Replacements in a minibinder against SecB

The target is preprotein translocase subunit SecB from a Clostridiales bacterium.

Target sequence: MEKHAKLITYKINEIEYKFNEGIKPGEKFQITPKIECKMGRNDKTLFINLSVRINEDISSPVPFNIKVAIFSTFAVVEEADQQVYIAEAIETLYPFLRAAVASITANCNIPPYVLPIINPESATPEGNKEKLN

Starting binder: SNFSDEEFMEGLENMRDILIEKLQQNQGDPELAAELRRAIRDAEEMMRDVDFIDFDLFVPGRVRAPQ

Co-folded model of the target and the binder:
């Protein structure tokens, strides 16, 4: 039973992939994906884009540049707090994002890259990005 | 940002078209059809006056396995 956000439909609007031909034999990589969402709500309808990007500007070196964006529509209940229905939407969408990235990398003759586990409730307003681990 | 306001607008326009097709396929389900009509109207209103919020998700750094 859906809590506060119910998925109506989604579409993967964008897939970008480019192998980094400048990598050297034996080079090691620590990949830090940048995951963002952009959303707008009107009345009881939530439009949300969940995206991931991996490139040299985010972390370096990287074996490839990737961008995937999923655009979606949710029906939300009026009384739900924004933080709650955003977390539910992200929880619903993230498996699709993860599958897309794994599929792209698997089909490009490289070891599949699987996005890390996230906590959907960790979504924060722009400006509270990356944290070293 | 991964995704510009312009890219969001293009996605919204495409989503509106998808919602219209979905409505045509679901005319026999009154509750779903009403929901889709609302979503289409809300999309068209947003296309005229867009107000977006950007959020970053915290992703723990990936620990490289020892070789």
């Amino acid at each position: 039973m859906e809590k506060h956000a119910k998925l109506i439909t989604y579409k993967i609007n964008e897939i970008e992939y480019k192998f980094n031909e400048g990598i050297k034999p034996g080079e090691k990589f620590q990949i830090t994906p940048k995951i963002e969402c952009k959303m707008g709500r009107n009345d009881k309808t939530l439009f949300i884009n969940l995206s991931v990007r991996i490139n040299e500007d985010i972390s370096s070196p990287v074996p490839f540049n990737i961008k995937v964006a999923i655009f979606s529509t949710f029906a939300v209940v009026e009384e739900a707090d924004q933080q709650v229905y955003i977390a539910e939407a992200i929880e619903t969408l993230y498996p699709f994002l993860r599958a897309a990235v794994a599929s792209i990398t698997a089909n490009c003759n490289i070891p599949p890259y699987v996005l890390p586990i996230i906590n959907p409730e960790s979504a924060t307003p722009e400006g509270n990005k990356e944290k070293l681990n | 940002s991964n995704f510009s306001d312009e890219e969001f607008m293009e996605g919204l326009e495409n989503m509106r078209d998808i919602l219209i097709e979905k409505l045509q396929q679901n005319q026999g389900d009154p509750e779903l059809a009403a929901e889709l009509r609302r979503a289409i109207r809300d999309a068209e209103e947003m296309m005229r006056d867009v107000d977006f919020i950007d959020f970053d998700l915290f992703v723990p750094g990936r620990v490289r396995a020892p070789q």

All structures here are computed, so every effect on binding is a prediction rather than a measurement.

Q: The starting binder is the first parent. Its Ser1 hydrogen-bonds to target Glu36, and Leu19, in the first helix, rests on target Thr73. Tell me if Ser1→Asn + Leu19→Asp compromises predicted binding.

A: Yes, severely, and the parent stays. Neither new residue holds a steady contact, the binder shifts, and its Asn2 loses bonds to target Lys34 and Glu36. A charge replacing a nonpolar contact may be costly, but either replacement could be responsible.

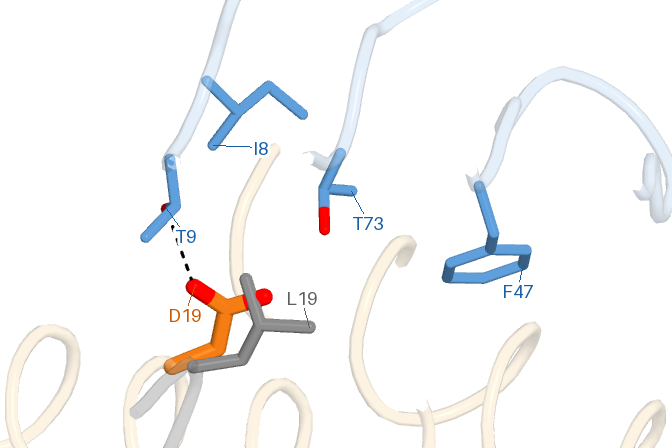
Binder Leu19→Asp near target Thr73, Ile8 and Thr9, with the old side chain gray, the new one orange and target residues blue. Only one of the repeated predictions is pictured each time, with dashes for its possible hydrogen bonds; the description keeps to bonds found in a majority of the models.

Q: Binder Leu12, in the first helix, lies against target Phe47, while Leu36, in the second, grazes target Ile8. Is the Leu12→Ala + Leu36→Lys variant a weaker or stronger partner in the model?

A: Far weaker, it appears, and it is dropped. No reliable binding arrangement emerges. Lost cover over target Phe47 or a disturbed helix pair could explain this, though the two replacements cannot be separated.

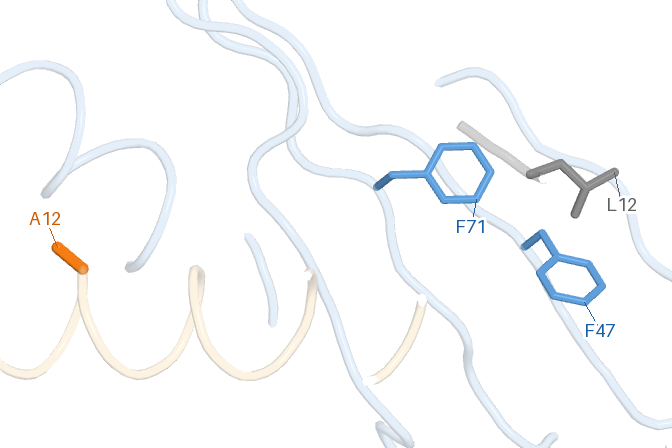
Binder Leu12→Ala, laid onto the parent's pose, with target Phe47 and Phe71.

Q: Binder Asp42, in the second helix, hydrogen-bonds to target Asn42 and Thr45 and sits near target Asp43. Is Asp42→Asn likely to harm binding?

A: No, it is predicted to help, and this variant becomes the parent. Asparagine keeps those bonds and adds one to the backbone of target Asn42. The amide probably suits this loop because it can donate hydrogen bonds and is not repelled by target Asp43.

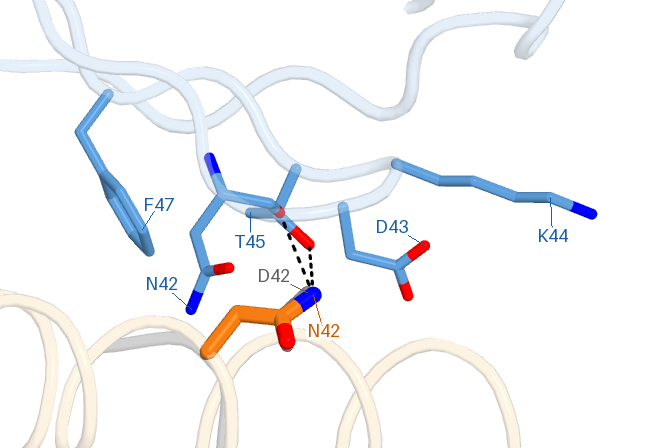
Binder Asp42→Asn beside target Asn42, Asp43 and Thr45.

Q: In the binder's first helix, Phe8 nestles among target Lys38, Met39, Phe47, Asn49 and Phe71, and Leu12 meets target Phe47. Say whether Phe8→Trp + Leu12→Met raises predicted binding.

A: It doesn't; binding is about flat, so the parent stands. Tryptophan touches the same residues, and methionine also reaches target Phe71. This patch seems to accept other large hydrophobic side chains without rewarding the extra bulk.

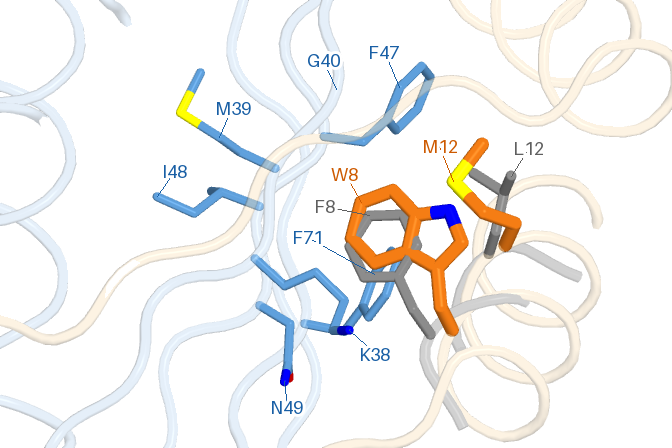
Binder Phe8→Trp + Leu12→Met against target Lys38, Phe47, Asn49 and Phe71.

Q: Gly11, in the binder's first helix, only brushes target Asn13 and Phe71. Tell me if Gly11→Glu compromises modelled binding.

A: No, binding is intact, though not improved enough to keep the replacement. Glutamate contacts both residues and forms a salt bridge with target Lys11. Binder Asn2 meanwhile loses bonds to target Lys34 and Glu36, which may offset the gain.

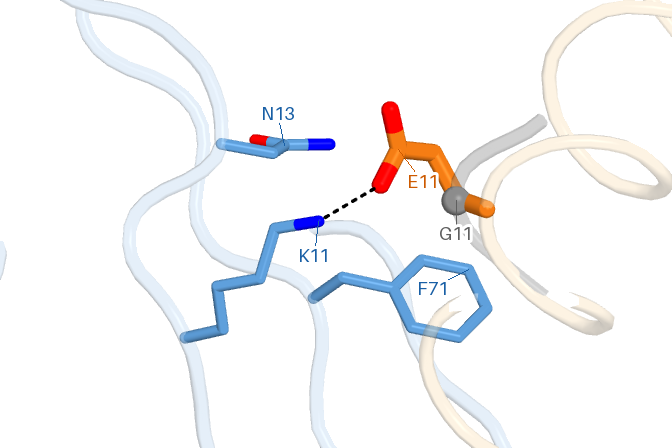
Binder Gly11→Glu with target Lys11, Asn13 and Phe71.

Q: Asn2, in the binder's opening loop, hydrogen-bonds to target Lys34, Glu36, Ser51 and Lys67. Is the Asn2→Gln variant predicted to be a weaker or stronger partner?

A: Apparently neither, and the parent is unchanged. Glutamine preserves these bonds and adds one to the backbone of target Arg53. The longer amide seems to do much the same job.

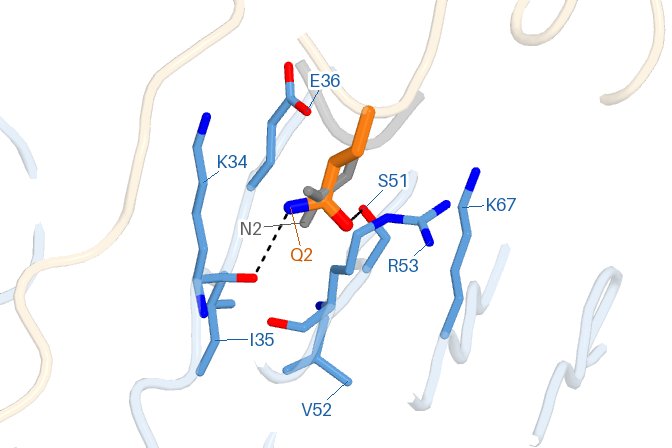
Binder Asn2→Gln among target Lys34, Glu36, Ser51, Arg53 and Lys67.

Q: Binder Asn42 hydrogen-bonds to target Asn42 and Thr45, while Phe58, in the tail, skims target Ile118 and Ser122. Is Asn42→Arg + Phe58→His likely to harm binding?

A: Yes, it is predicted to be harmful, and the pair is discarded. Arginine forms a salt bridge with target Asp43 but gives up the asparagine's hydrogen bonds, and histidine scarcely meets target Ser122. Those bonds may be worth more than a charge pair, although histidine could share the blame.

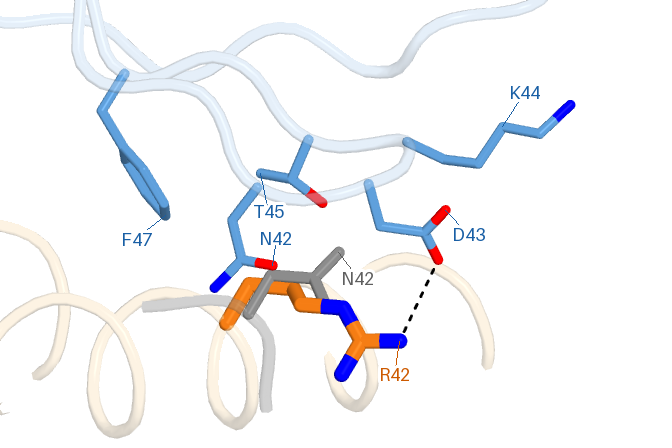
Binder Asn42→Arg near target Asn42, Asp43, Thr45 and Phe47.

Q: Ala43, in the binder's second helix, sits against target Phe47. Say whether Ala43→Ile raises computed binding.

A: It doesn't; it lowers it, so alanine stays. Isoleucine touches target Thr45 as well as Phe47, but binder Phe3, Phe8 and Met15 lose contact with target Lys38, Phe71 and Tyr10, respectively. The branched side chain probably crowds a tight spot and nudges the binder off its seat.

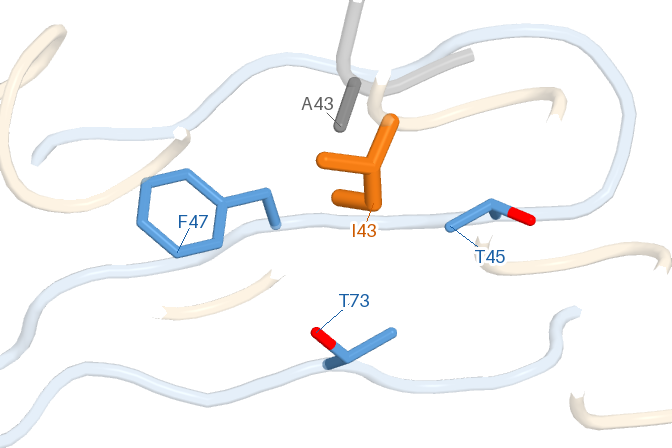
Binder Ala43→Ile with target Thr45, Phe47 and Thr73.

Q: In the binder's opening loop, Asn2 bonds to target Lys34, Glu36, Ser51 and Lys67, and Ser4 lightly touches target Lys38. Tell me if Asn2→Trp + Ser4→Asp compromises predicted binding.

A: No, binding holds about level, and the parent is retained. Tryptophan hydrogen-bonds to target Glu36 and lies against target Ser51, Arg53 and Lys67, while aspartate stays marginal. The ring's surface contact may compensate for the lost polar bonds.

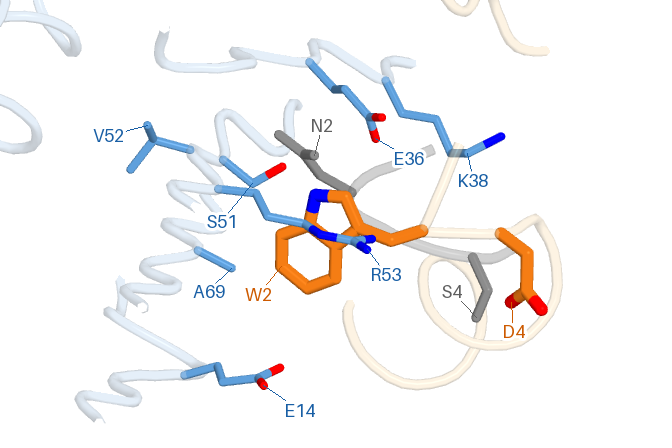
Binder Asn2→Trp + Ser4→Asp near target Glu36, Lys38, Ser51 and Arg53.

Q: Binder Phe8 fills the patch around target Phe47 and Phe71, and Ala43 abuts target Phe47 from the second helix. Is the Phe8→Ala + Ala43→Arg variant a weaker or stronger partner in the model?

A: Much weaker, it appears, and it goes no further. The binder finds no dependable placement. Removing the ring plausibly leaves a cavity, and arginine may crowd the spot where isoleucine fared poorly, but neither is tested alone.

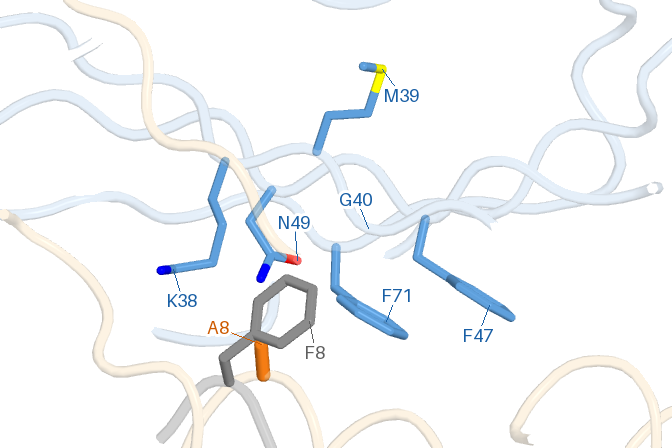
Binder Phe8→Ala with target Lys38, Met39, Phe47, Asn49 and Phe71.

Q: Binder Gly11 still makes only glancing contact with target Asn13 and Phe71. Is Gly11→Tyr likely to harm binding?

A: No, it is predicted to be neutral, and glycine remains. Tyrosine leans on both residues and hydrogen-bonds to target Glu14. As with glutamate, there seems to be room here but little to gain by filling it.

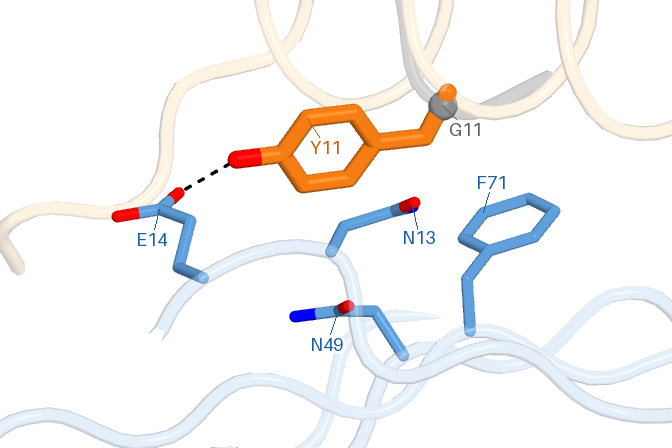
Binder Gly11→Tyr beside target Asn13, Glu14 and Phe71.

Q: Asp5, at the start of the binder's first helix, forms a salt bridge with target Lys38. Say whether Asp5→Lys raises predicted binding.

A: It doesn't; it lowers it sharply, and the parent stands. The new lysine has no stable partner, the binder moves, and its Asn2 loses bonds to target Lys34 and Glu36. Turning attraction into repulsion probably unseats this end of the binder.

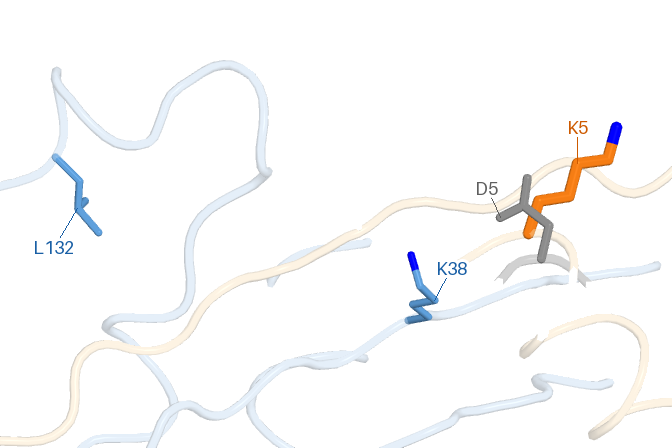
Binder Asp5→Lys with target Lys38 and Leu132.

Q: Binder Val50, in the loop after the second helix, has no steady target contact, and Phe58 just skims target Ile118 and Ser122. Tell me if Val50→Pro + Phe58→Pro compromises modelled binding.

A: It doesn't; it strengthens it, and both prolines join Asn42 in the new parent. Pro58 settles against target Ser122, Pro50 stays clear of the target, and binder Phe8 gains contact with target Ile48. Proline restricts backbone motion, so the pair may steady the loops flanking the binder's strand. Neither can be credited alone.

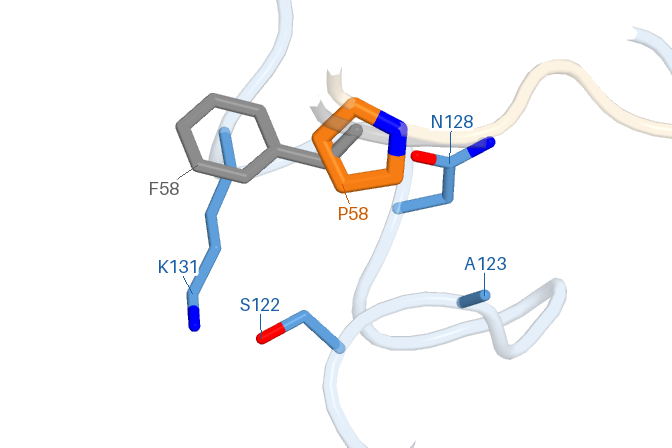
Binder Phe58→Pro near target Ser122, Ala123 and Asn128.

Q: In the binder's strand, Ile53 touches target Met39 and pairs with its backbone. Binder Asp56 forms a salt bridge with target Lys34, bonds through its backbone to target Asn128 and lies near target Glu36. Is the Ile53→Gln + Asp56→Arg variant predicted to be a weaker or stronger partner?

A: Apparently neither, so it is not adopted. Glutamine keeps the backbone bond but loses the side-chain contact. Arginine pairs with target Glu36 and now faces a like charge in target Lys34, which looks like an even trade.

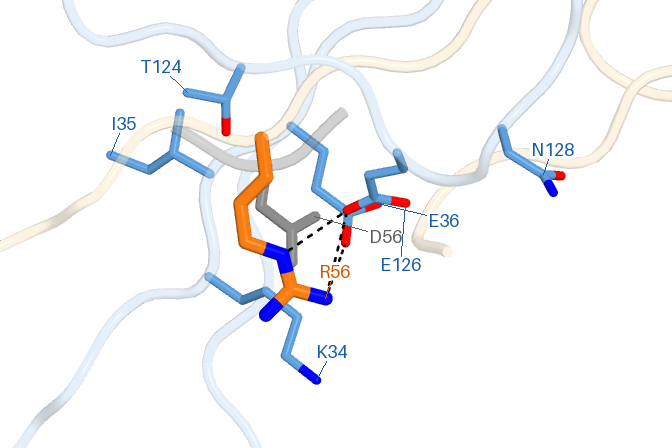
Binder Asp56→Arg with target Lys34, Glu36 and Thr124.

Q: The parent keeps Asp56, close to target Lys34 and Glu36. Is Asp56→Arg by itself likely to harm binding?

A: No, it is predicted to be neutral, and the parent continues. This time arginine forms its salt bridge with target Glu126, and its backbone bonds to target Thr124. With both charges nearby on the target, either sign can apparently find a partner.

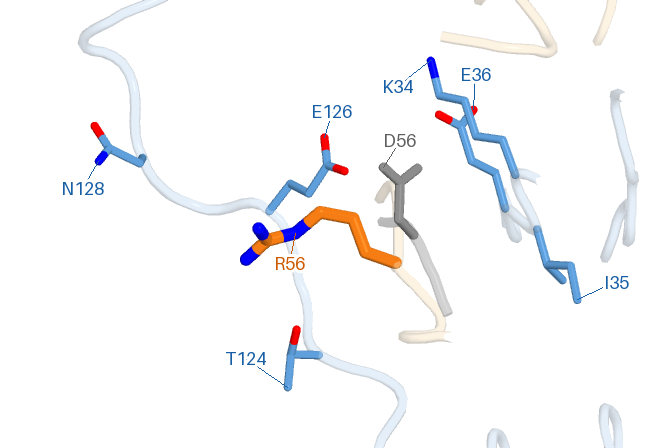
Binder Asp56→Arg with target Thr124, Glu126 and Asn128.

Q: Phe3, in the binder's opening loop, rests on target Lys38, Asn49 and Ala69, with backbone bonds to target Glu36 and Lys38. Binder Asp56 pairs with target Lys34. Say whether Phe3→Met + Asp56→Arg raises computed binding.

A: It doesn't; binding is roughly flat, and neither is kept. Methionine retains target Lys38 and Asn49 but loses Ala69 and Glu36, while arginine lies along target Glu126. Since Asp56→Arg alone is neutral, the ring at position 3 seems dispensable.

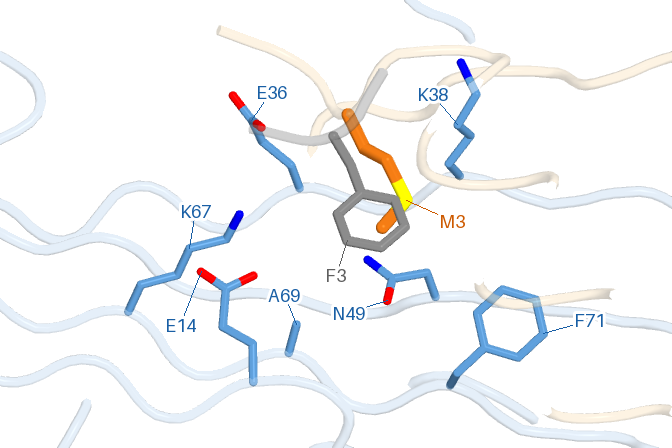
Binder Phe3→Met near target Lys38, Asn49 and Ala69.

Q: Arg38, in the binder's second helix, grazes target Asp43, Lys44 and Thr45. Binder Phe55, in the strand, pairs with the backbone of target Cys37 and sits among target Ile86, Ala123, Thr124 and Pro125. Tell me if Arg38→Thr + Phe55→Tyr compromises predicted binding.

A: No, binding is essentially unchanged, as is the parent. Threonine remains peripheral. Tyrosine preserves the ring's contacts, touches target Met39 and hydrogen-bonds to target Gln82. The ring probably does most of the work, with the hydroxyl adding little.

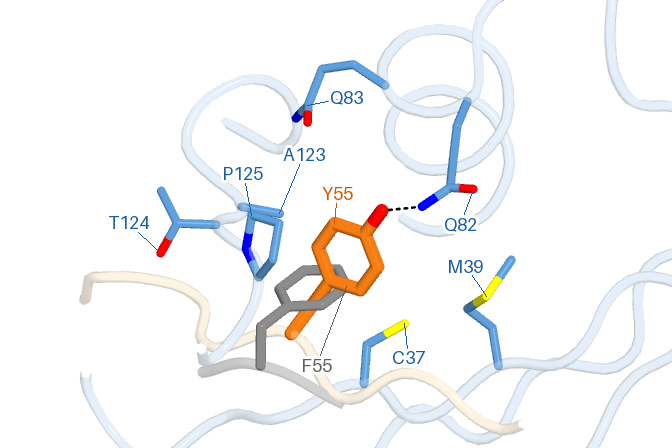
Binder Phe55→Tyr among target Cys37, Met39, Gln82 and Pro125.

Q: Arg62, in the binder's tail, brushes target Gln30 and Thr32. Is the Arg62→Gln variant a weaker or stronger partner in the model?

A: Apparently neither, and arginine stays. Glutamine contacts and hydrogen-bonds to target Thr32, but a bond at the edge of the interface may be worth little when water can substitute for it.

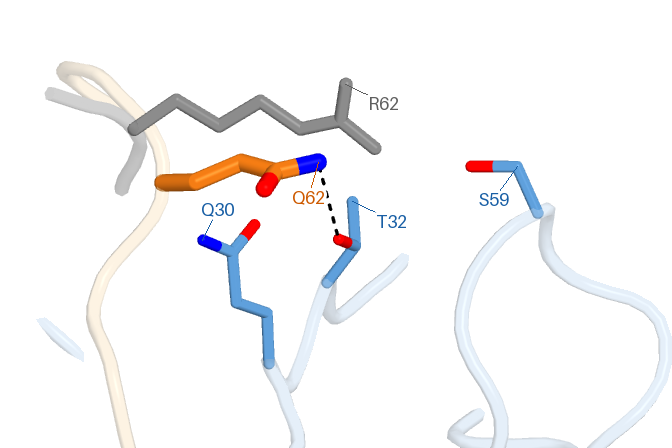
Binder Arg62→Gln beside target Gln30 and Thr32.

The best design overall carries Asp42→Asn + Val50→Pro + Phe58→Pro. It is predicted to bind better than the starting binder, with a confidently modelled interface.

Final binder: SNFSDEEFMEGLENMRDILIEKLQQNQGDPELAAELRRAIRNAEEMMRDPDFIDFDLPVPGRVRAPQ

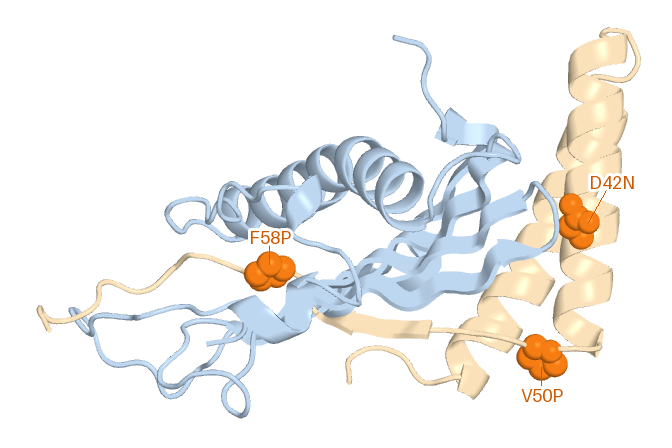
The final complex, with the target pale blue, the binder pale orange and side chains that differ from the start as orange spheres.

The predictions favor large hydrophobic side chains at binder positions 8 and 12, joining Met15 and Met46 over the target surface around Phe47 and Phe71. They favor an acid at position 5 facing target Lys38, a neutral amide at 42 beside target Asp43, and a small residue at 43. The binder's strand and adjoining loop pair with target Ile35, Cys37 and Met39, with an aromatic ring at 55 and Leu57 reaching toward target Ile86 and Ile90. Prolines at 50 and 58 are favored together.

Binder positions 2, 3, 11, 56 and 62 appear tolerant, and new contacts there bring no clear predicted gain. The clearest things to avoid are a positive charge at 5 and added bulk at 43. Shrinking 8 or 12, putting a charge at 19 or 36, and placing arginine at 42 also look risky, though each appears only alongside another replacement.